# Nanobody substitutions against an Actinomycetes serine/threonine protein phosphatase

A phenylalanine on a β-strand marks this site on the target, a serine/threonine protein phosphatase from Actinomycetes. It belongs to a hydrophobic patch bordered by acidic loops. All structures and outcomes here are computed predictions, and none has been measured.

Target sequence: MSAPPPEGLPDPEDVFDHLRREDGEHVGYIEMSADGRFIPYDRLWVRRSEAMELDEAEAVLDAIGLRLLAEDWLLEEDDLQTGEASWTRVRIREIHRDRVIVARAMEDLSATNIAKSVDLIGAIELPLPTTRLRSAS

Starting nanobody: DVQLQASGGGSVQAGGSLRLSCVASQNNLGGNIMGWYRQVPGSQRERVALIGKKRAWQAGSVEGRFTISRDNAKNSIYLQMNNLKPEDSAVYYCRALGGRSYWGQGTQVTVSS

Modelled complex:
């Protein structure tokens, strides 16, 4: 039994993993489009370009690499008091094909009590793709 | 490491047919997108046909004349080329996509008028 692909994701039968040649790291996904060209997606399933030649799509993903694991992100949370988005600084802990797991950045905890803050926040799982994460820089 | 061997090239009169084969020495081709490309000296390689698990594509210049197929039990893909024209003359290459991609050795196709 197979589920239909999640909304916003290409058909898994038309997609392959791209491993960076230099080190074999899984840096993204590439979709074969109906016109025989290729669309690069990063590890968060964000489309990174229009359809292009394969070597170009590979180069796009190689340049992005795994920086998303080394960066801080802002997680959107609802603020019922103001009606505005509330943005929490997080780090990506795990990336899976259909979800990402984030947790509060450790440097936000260094000035007070790291153990206490970890007890309060916990890990948050988001389905992929998501609009609730954006780069903190 | 995976080796791809292309074969089946040769010389044929216009209107004739050839069948190209590409076999992997030891690999599971069922998980990869595979394809055929061709190159005339002095030009870039041109995509001719691609095949995944469910989807196949042929370039417009060969549509209706060339058919790509695969046989996963033999770790092979094929290109059936019918109604060949002189402009189809080229070195034909196969390629496996995904993971660490490799090109196969080329096989020459020459179509005489």
């Amino acid at each position: 039994m197979s589920a239909p692909p999640p909304e916003g994701l290409p058909d898994p039968e038309d997609v392959f993993d791209h491993l960076r040649r230099e080190d074999g790291e899984h840096v993204g996904y590439i979709e074969m489009s109906a016109d025989g060209r290729f669309i690069p997606y990063d590890r968060l399933w964000v489309r990174r370009s229009e359809a292009m030649e394969l070597d170009e799509a590979e180069a796009v993903l190689d340049a992005i690499g795994l920086r998303l694991l080394a960066e801080d992100w802002l997680l959107e949370e609802d603020d019922l008091q103001t009606g505005e988005a509330s943005w929490t600084r997080v780090r990506i802990r795990e990336i899976h094909r259909d979800r990402v797991i984030v947790a509060r950045a450790m440097e936000d905890l260094s000035a007070t009590n790291i153990a206490k803050s970890v007890d309060l926040i916990g890990a948050i799982e988001l389905p992929l793709p998501t609009t609730r994460l954006r780069s903190a820089s | 490491d995976v080796q791809l061997q292309a074969s089946g090239g040769g010389s044929v009169q216009a209107g004739g047919s050839l069948r190209l084969s590409c076999v992997a020495s030891q690999n599971n081709l069922g998980g990869n997108i595979m394809g055929w490309y061709r190159q005339v000296p002095g030009s870039q390689r041109e995509r001719v046909a691609l095949i995944g698990k469910k989807r196949a594509w042929q370039a417009g210049s060969v549509e209706g004349r060339f058919t790509i197929s695969r046989d996963n039990a033999k770790n092979s893909i094929y290109l059936q080329m019918n109604n060949l024209k002189p402009e189809d003359s080229a070195v034909y290459y196969c390629r496996a996509l995904g993971g660490r991609s490799y090109w196969g050795q080329g096989t020459q196709v020459t179509v005489s008028s």

Numbering is sequential along each chain, without an antibody scheme. At the start, the binder's I33, L50 and L97 cover target F16, M32, F38 and L54, while its R47, R55 and R95 pair with target E53, D14 and D55, respectively.

## Round 1: G52D and R95Y

With G52D in CDR2 and R95Y in CDR3, the variant scores far below the starting design and is dropped. Originally, G52 grazes target M32 and R95 forms a salt bridge with target D55. The variant cannot be placed reliably, so its contacts are unknown. Adding an acid while removing a base may be a poor match for this acidic surface.

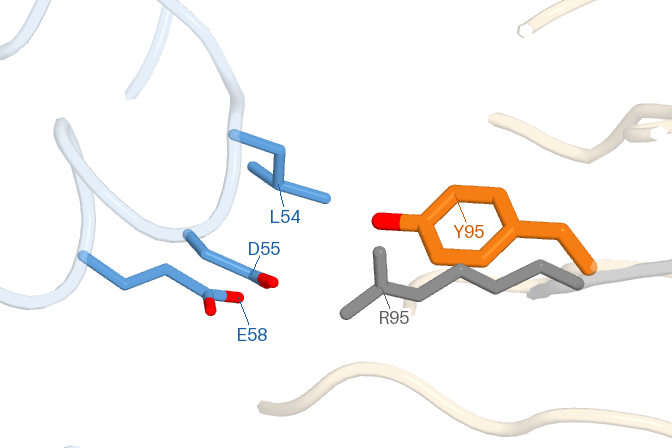
R95Y is overlaid on the earlier pose, with the old side chain gray, the new one orange, and target L54, D55 and E58 blue. Here and below, any dashes link polar atoms that lie close in one sampled model; the text goes by what most predictions agree on, which may be fewer bonds.

## Round 2: G52S

G52S alone is predicted to be beneficial and is carried forward. The serine hydrogen-bonds to target D14, and its small hydroxyl group plausibly suits that carboxylate. The pose also shifts, separating binder R47 from target E53 and bringing binder Q44 to target R21, so the gain may not be purely local.

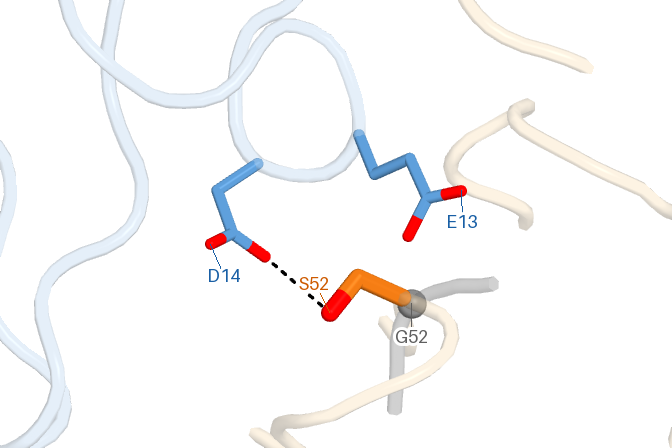
G52S is shown with target E13 and D14.

## Round 3: L50K and K54P

The CDR2 pair L50K and K54P is predicted to be strongly deleterious and is discarded. Beforehand, L50 lightly contacts target M32, F38 and L54, and K54 forms salt bridges with target D11 and D14. No dependable pose emerges afterward. Either substitution could be responsible: lysine brings charge to a hydrophobic patch, while proline removes a complementary charge and constrains the backbone.

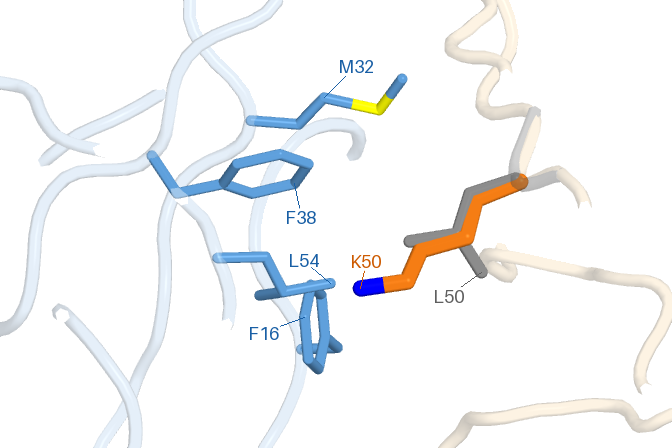
L50K is laid onto the earlier pose beside target F16, M32, F38 and L54.

## Round 4: I33V

I33V in CDR1 scores above the best design so far and joins G52S. Isoleucine lies against target D14, V15 and F16, whereas valine sits on F16 and M32. The shorter side chain appears to fit the hydrophobic patch more comfortably. In the binder's framework, R47 exchanges target L54 and E58 for a salt bridge with E53 and a hydrogen bond to the G36 backbone.

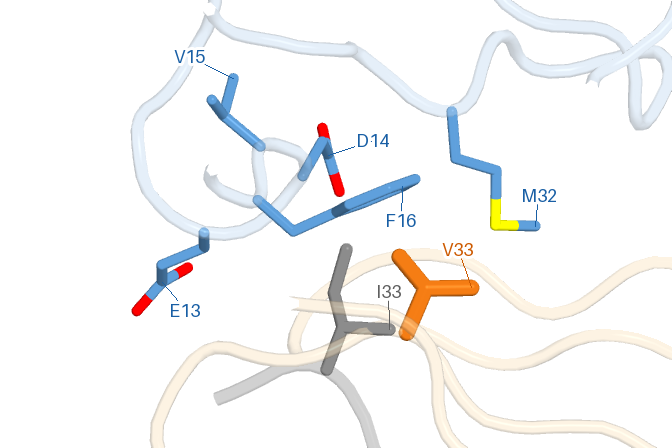
I33V appears with target E13, D14, V15, F16 and M32.

## Round 5: G31Y and R95Y

Combining G31Y in CDR1 with R95Y is predicted to be neutral, and neither is kept. G31 only skims target V15 and F16, and R95 now just brushes target L54. Neither tyrosine finds a lasting partner. This tolerance points toward G52D as the problem in round 1, although the surrounding design has since changed.

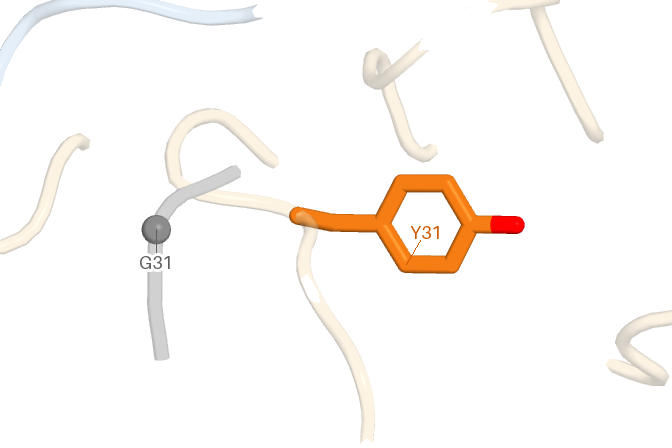
G31Y is shown with the old binder laid onto the new pose and no target residue close enough to draw.

## Round 6: L97I and G98Y

Together, L97I and G98Y in CDR3 score far below the best design so far, which stands. Leucine contacts target F16, F38 and L54, but isoleucine misses F38. The tyrosine makes no stable contact where glycine sits lightly against target F16 and D17, and binder K53 loses its backbone hydrogen bond with target E13. Altered branching at 97 or lost flexibility at 98 could account for the drop.

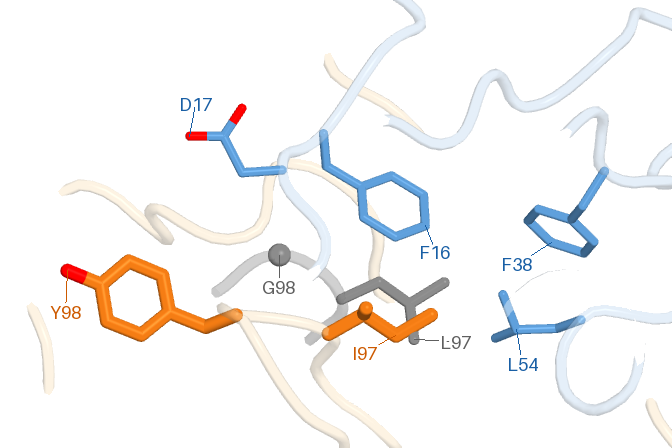
L97I and G98Y are drawn with target F16, D17, F38 and L54.

## Round 7: R55P

R55P in CDR2 is predicted to be highly deleterious, so arginine stays. It lies along target D14, S33 and A34, forms salt bridges with D14 and E31, and hydrogen-bonds to the M32 backbone. Proline touches only M32, and the binder shifts, pulling its R47 away from target G36 and E53. Lost packing against D14 and A34, along with a constrained backbone, probably contributes.

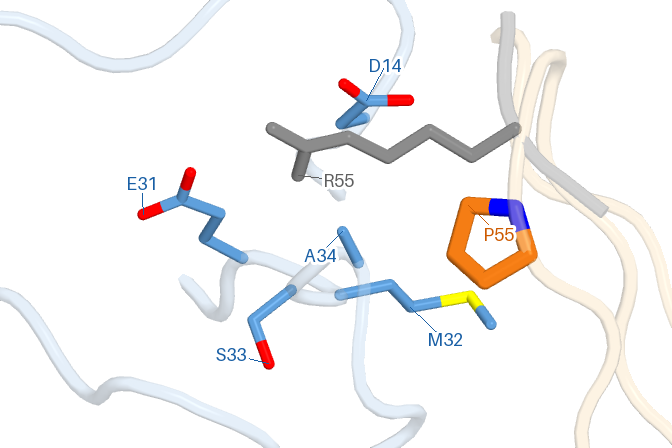
R55P is shown among target D14, E31, M32, S33 and A34.

## Round 8: V33M

V33M scores below the best design so far and is set aside. Methionine retains valine's contacts with target F16 and M32 and adds D14. However, the pose moves, and binder L50 no longer rests on target M32. As with isoleucine, a side chain larger than valine seems to interfere with the seating of its neighbours.

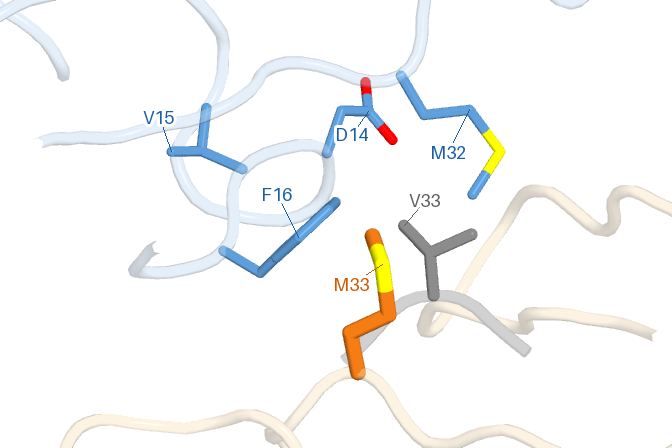
V33M appears beside target D14, V15, F16 and M32.

## Round 9: L97W

L97W is predicted to be deleterious, and leucine is retained. Of leucine's target partners F16, F38 and L54, tryptophan keeps only F16. The binder shifts, with its R47 leaving target G36 and E53 for L54, D55 and E58. The rigid indole may be too bulky to settle where leucine does.

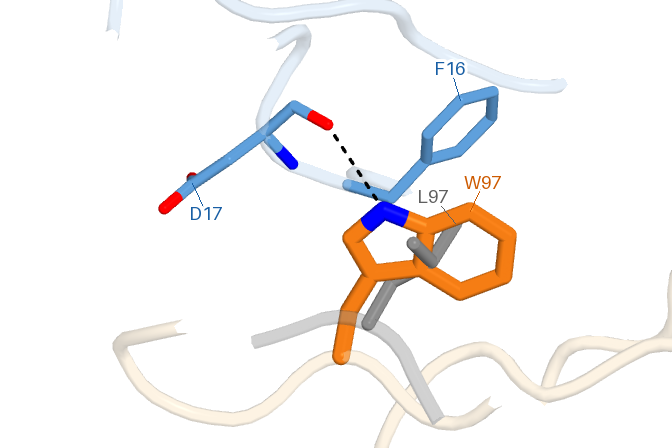
L97W is shown near target F16 and D17, with the old binder laid onto the new pose.

## Round 10: L97I and G98R

Pairing L97I with G98R gives a variant that scores far below the best design so far and goes no further. Isoleucine holds target F16 but loses F38 and L54. Arginine finds no consistent partner, despite glycine's proximity to target D17, and binder V33 loses target M32. Both L97I variants also replace G98, so the effects of the two positions cannot be separated.

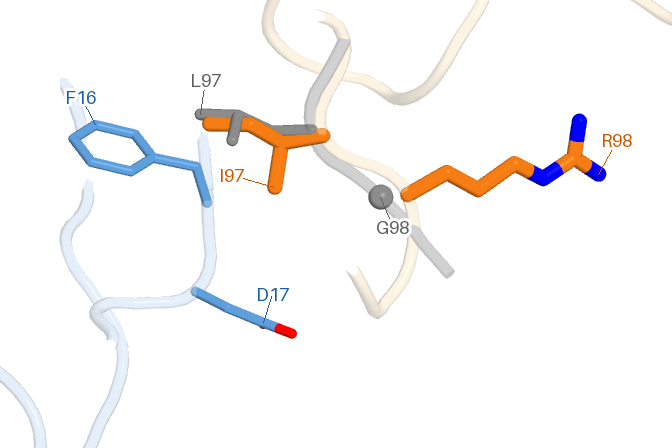
L97I and G98R appear with target F16 and D17, the old binder overlaid on the new pose.

## Round 11: K54R and R55L

K54R with R55L is predicted to be beneficial, and both enter the best design so far. Lysine contacts target D11 and E13, pairing its charge with D11; the new arginine lies against both D11 and D14 and forms salt bridges with them. At 55, leucine gives up the polar interactions but preserves packing against target D14 and A34.

The broad guanidinium group at 54 may take over the pairing with D14, leaving 55 free to be hydrophobic. Neither substitution is tested alone, so the gain belongs to the pair.

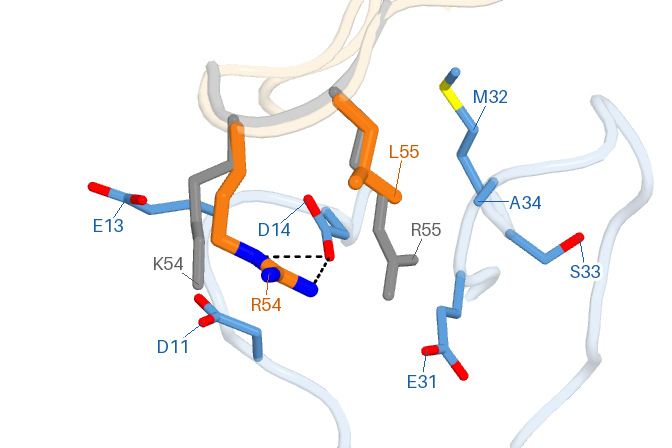
K54R and R55L are drawn with target D11, E13, D14, E31, M32, S33 and A34.

## Round 12: G31R and R100Y

G31R in CDR1 plus R100Y in CDR3 scores about level with the best design so far and is not adopted. Arginine at 31 replaces glycine's faint contact with target V15 and F16 with nothing persistent. Tyrosine at 100 rests on target L19, where arginine only brushes L19 and R21, but the closer contact brings no evident gain.

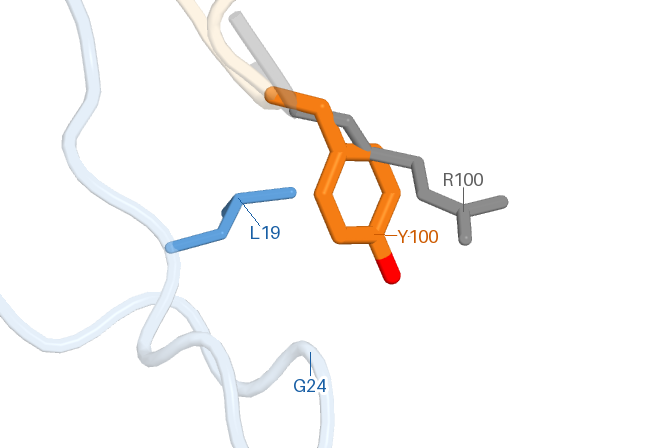
R100Y is shown beside target L19 and G24.

## Round 13: R100Y

On its own, R100Y is predicted to be neutral and is left out. The ring lies against target L19 and G24, replacing arginine's glancing contacts. The contacts do not explain why this added packing fails to help.

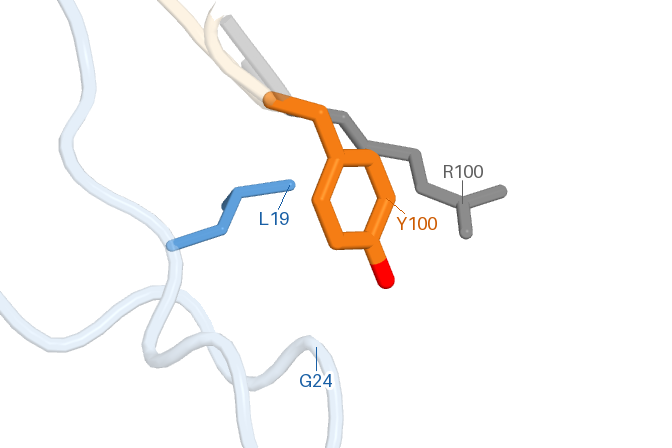
R100Y appears with target L19 and G24.

## Round 14: W57S

W57S in CDR2 scores below the best design so far, so tryptophan remains. It covers target D35 and G36 and hydrogen-bonds to the D35 backbone, whereas serine scarcely reaches M32, A34, D35 and G36. A broad ring with a hydrogen-bond donor likely suits the backbone exposed in this target loop.

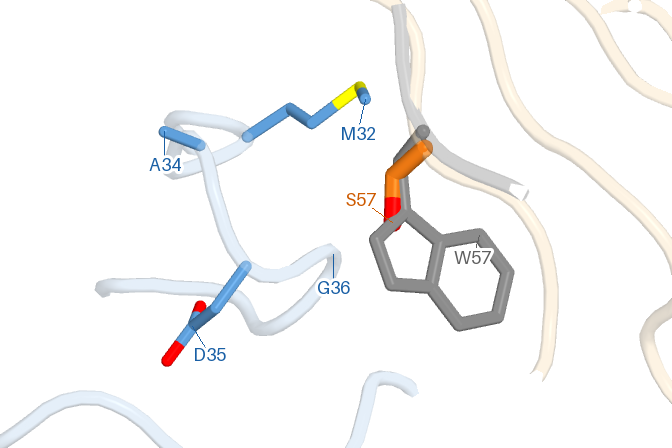
W57S is drawn with target M32, A34, D35 and G36.

## Round 15: K53N and L55N

The CDR2 substitutions K53N and L55N are together predicted to be strongly deleterious and are not kept. N53 still contacts and hydrogen-bonds to target E13, but K53's backbone-to-backbone bond is gone. N55 leaves target D14 and A34 for M32 and S33, bonding to the M32 backbone. The pose shifts and binder R47 loses target G36 and E53, suggesting that the new hydrogen bonds do not compensate for the altered seating.

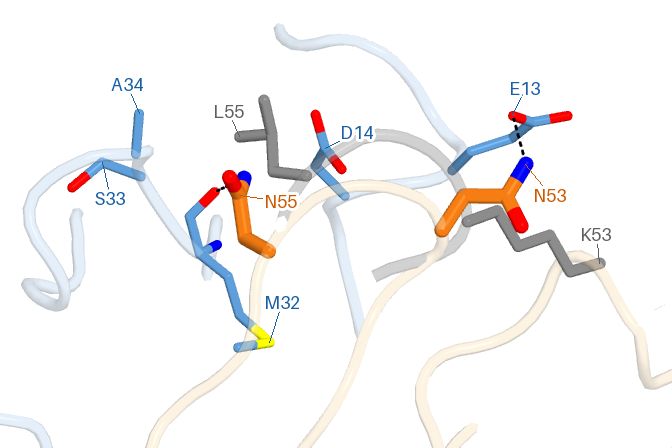
K53N and L55N are shown with target E13, D14, M32, S33 and A34.

## The design with G52S, I33V, K54R and R55L

The best design overall comes from round 11 and scores far above the start, with a confidently predicted interface.

Final sequence: DVQLQASGGGSVQAGGSLRLSCVASQNNLGGNVMGWYRQVPGSQRERVALISKRLAWQAGSVEGRFTISRDNAKNSIYLQMNNLKPEDSAVYYCRALGGRSYWGQGTQVTVSS

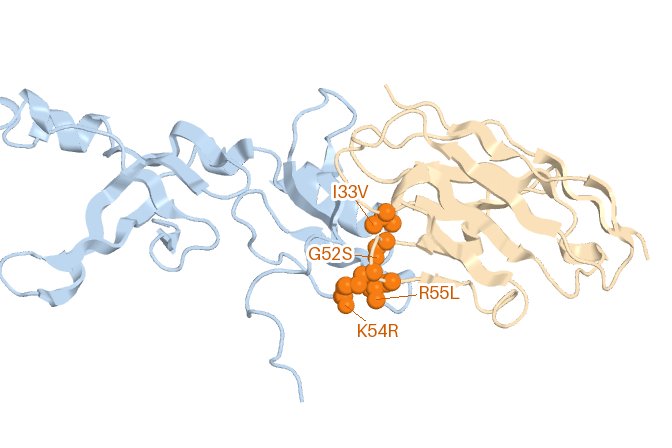
The final complex shows the target in pale blue, the binder in pale orange, and side chains that differ from the start as orange spheres.

## What this target wants from a binder

Over target F16, M32 and F38, the predictions favor modest aliphatic side chains: binder V33, L50 and L97. Along the acidic target loop from D11 to D14, they favor a small hydrogen-bonding serine at binder position 52, and arginine at 54 paired with leucine at 55. A large aromatic residue at 57 suits target D35 and G36. The best model also keeps backbone bonds from binder K53 and G99 to target E13 and D17, with binder R47 on target G36 and E53.

The predictions disfavor larger residues at binder positions 33 and 97, proline at 55 and serine at 57. They also disfavor G52D, L50K, K54P, K53N, L55N, L97I and replacement of G98, though that evidence comes only from paired substitutions. The substitutions tried at 31, 95 and 100 offer no predicted gain.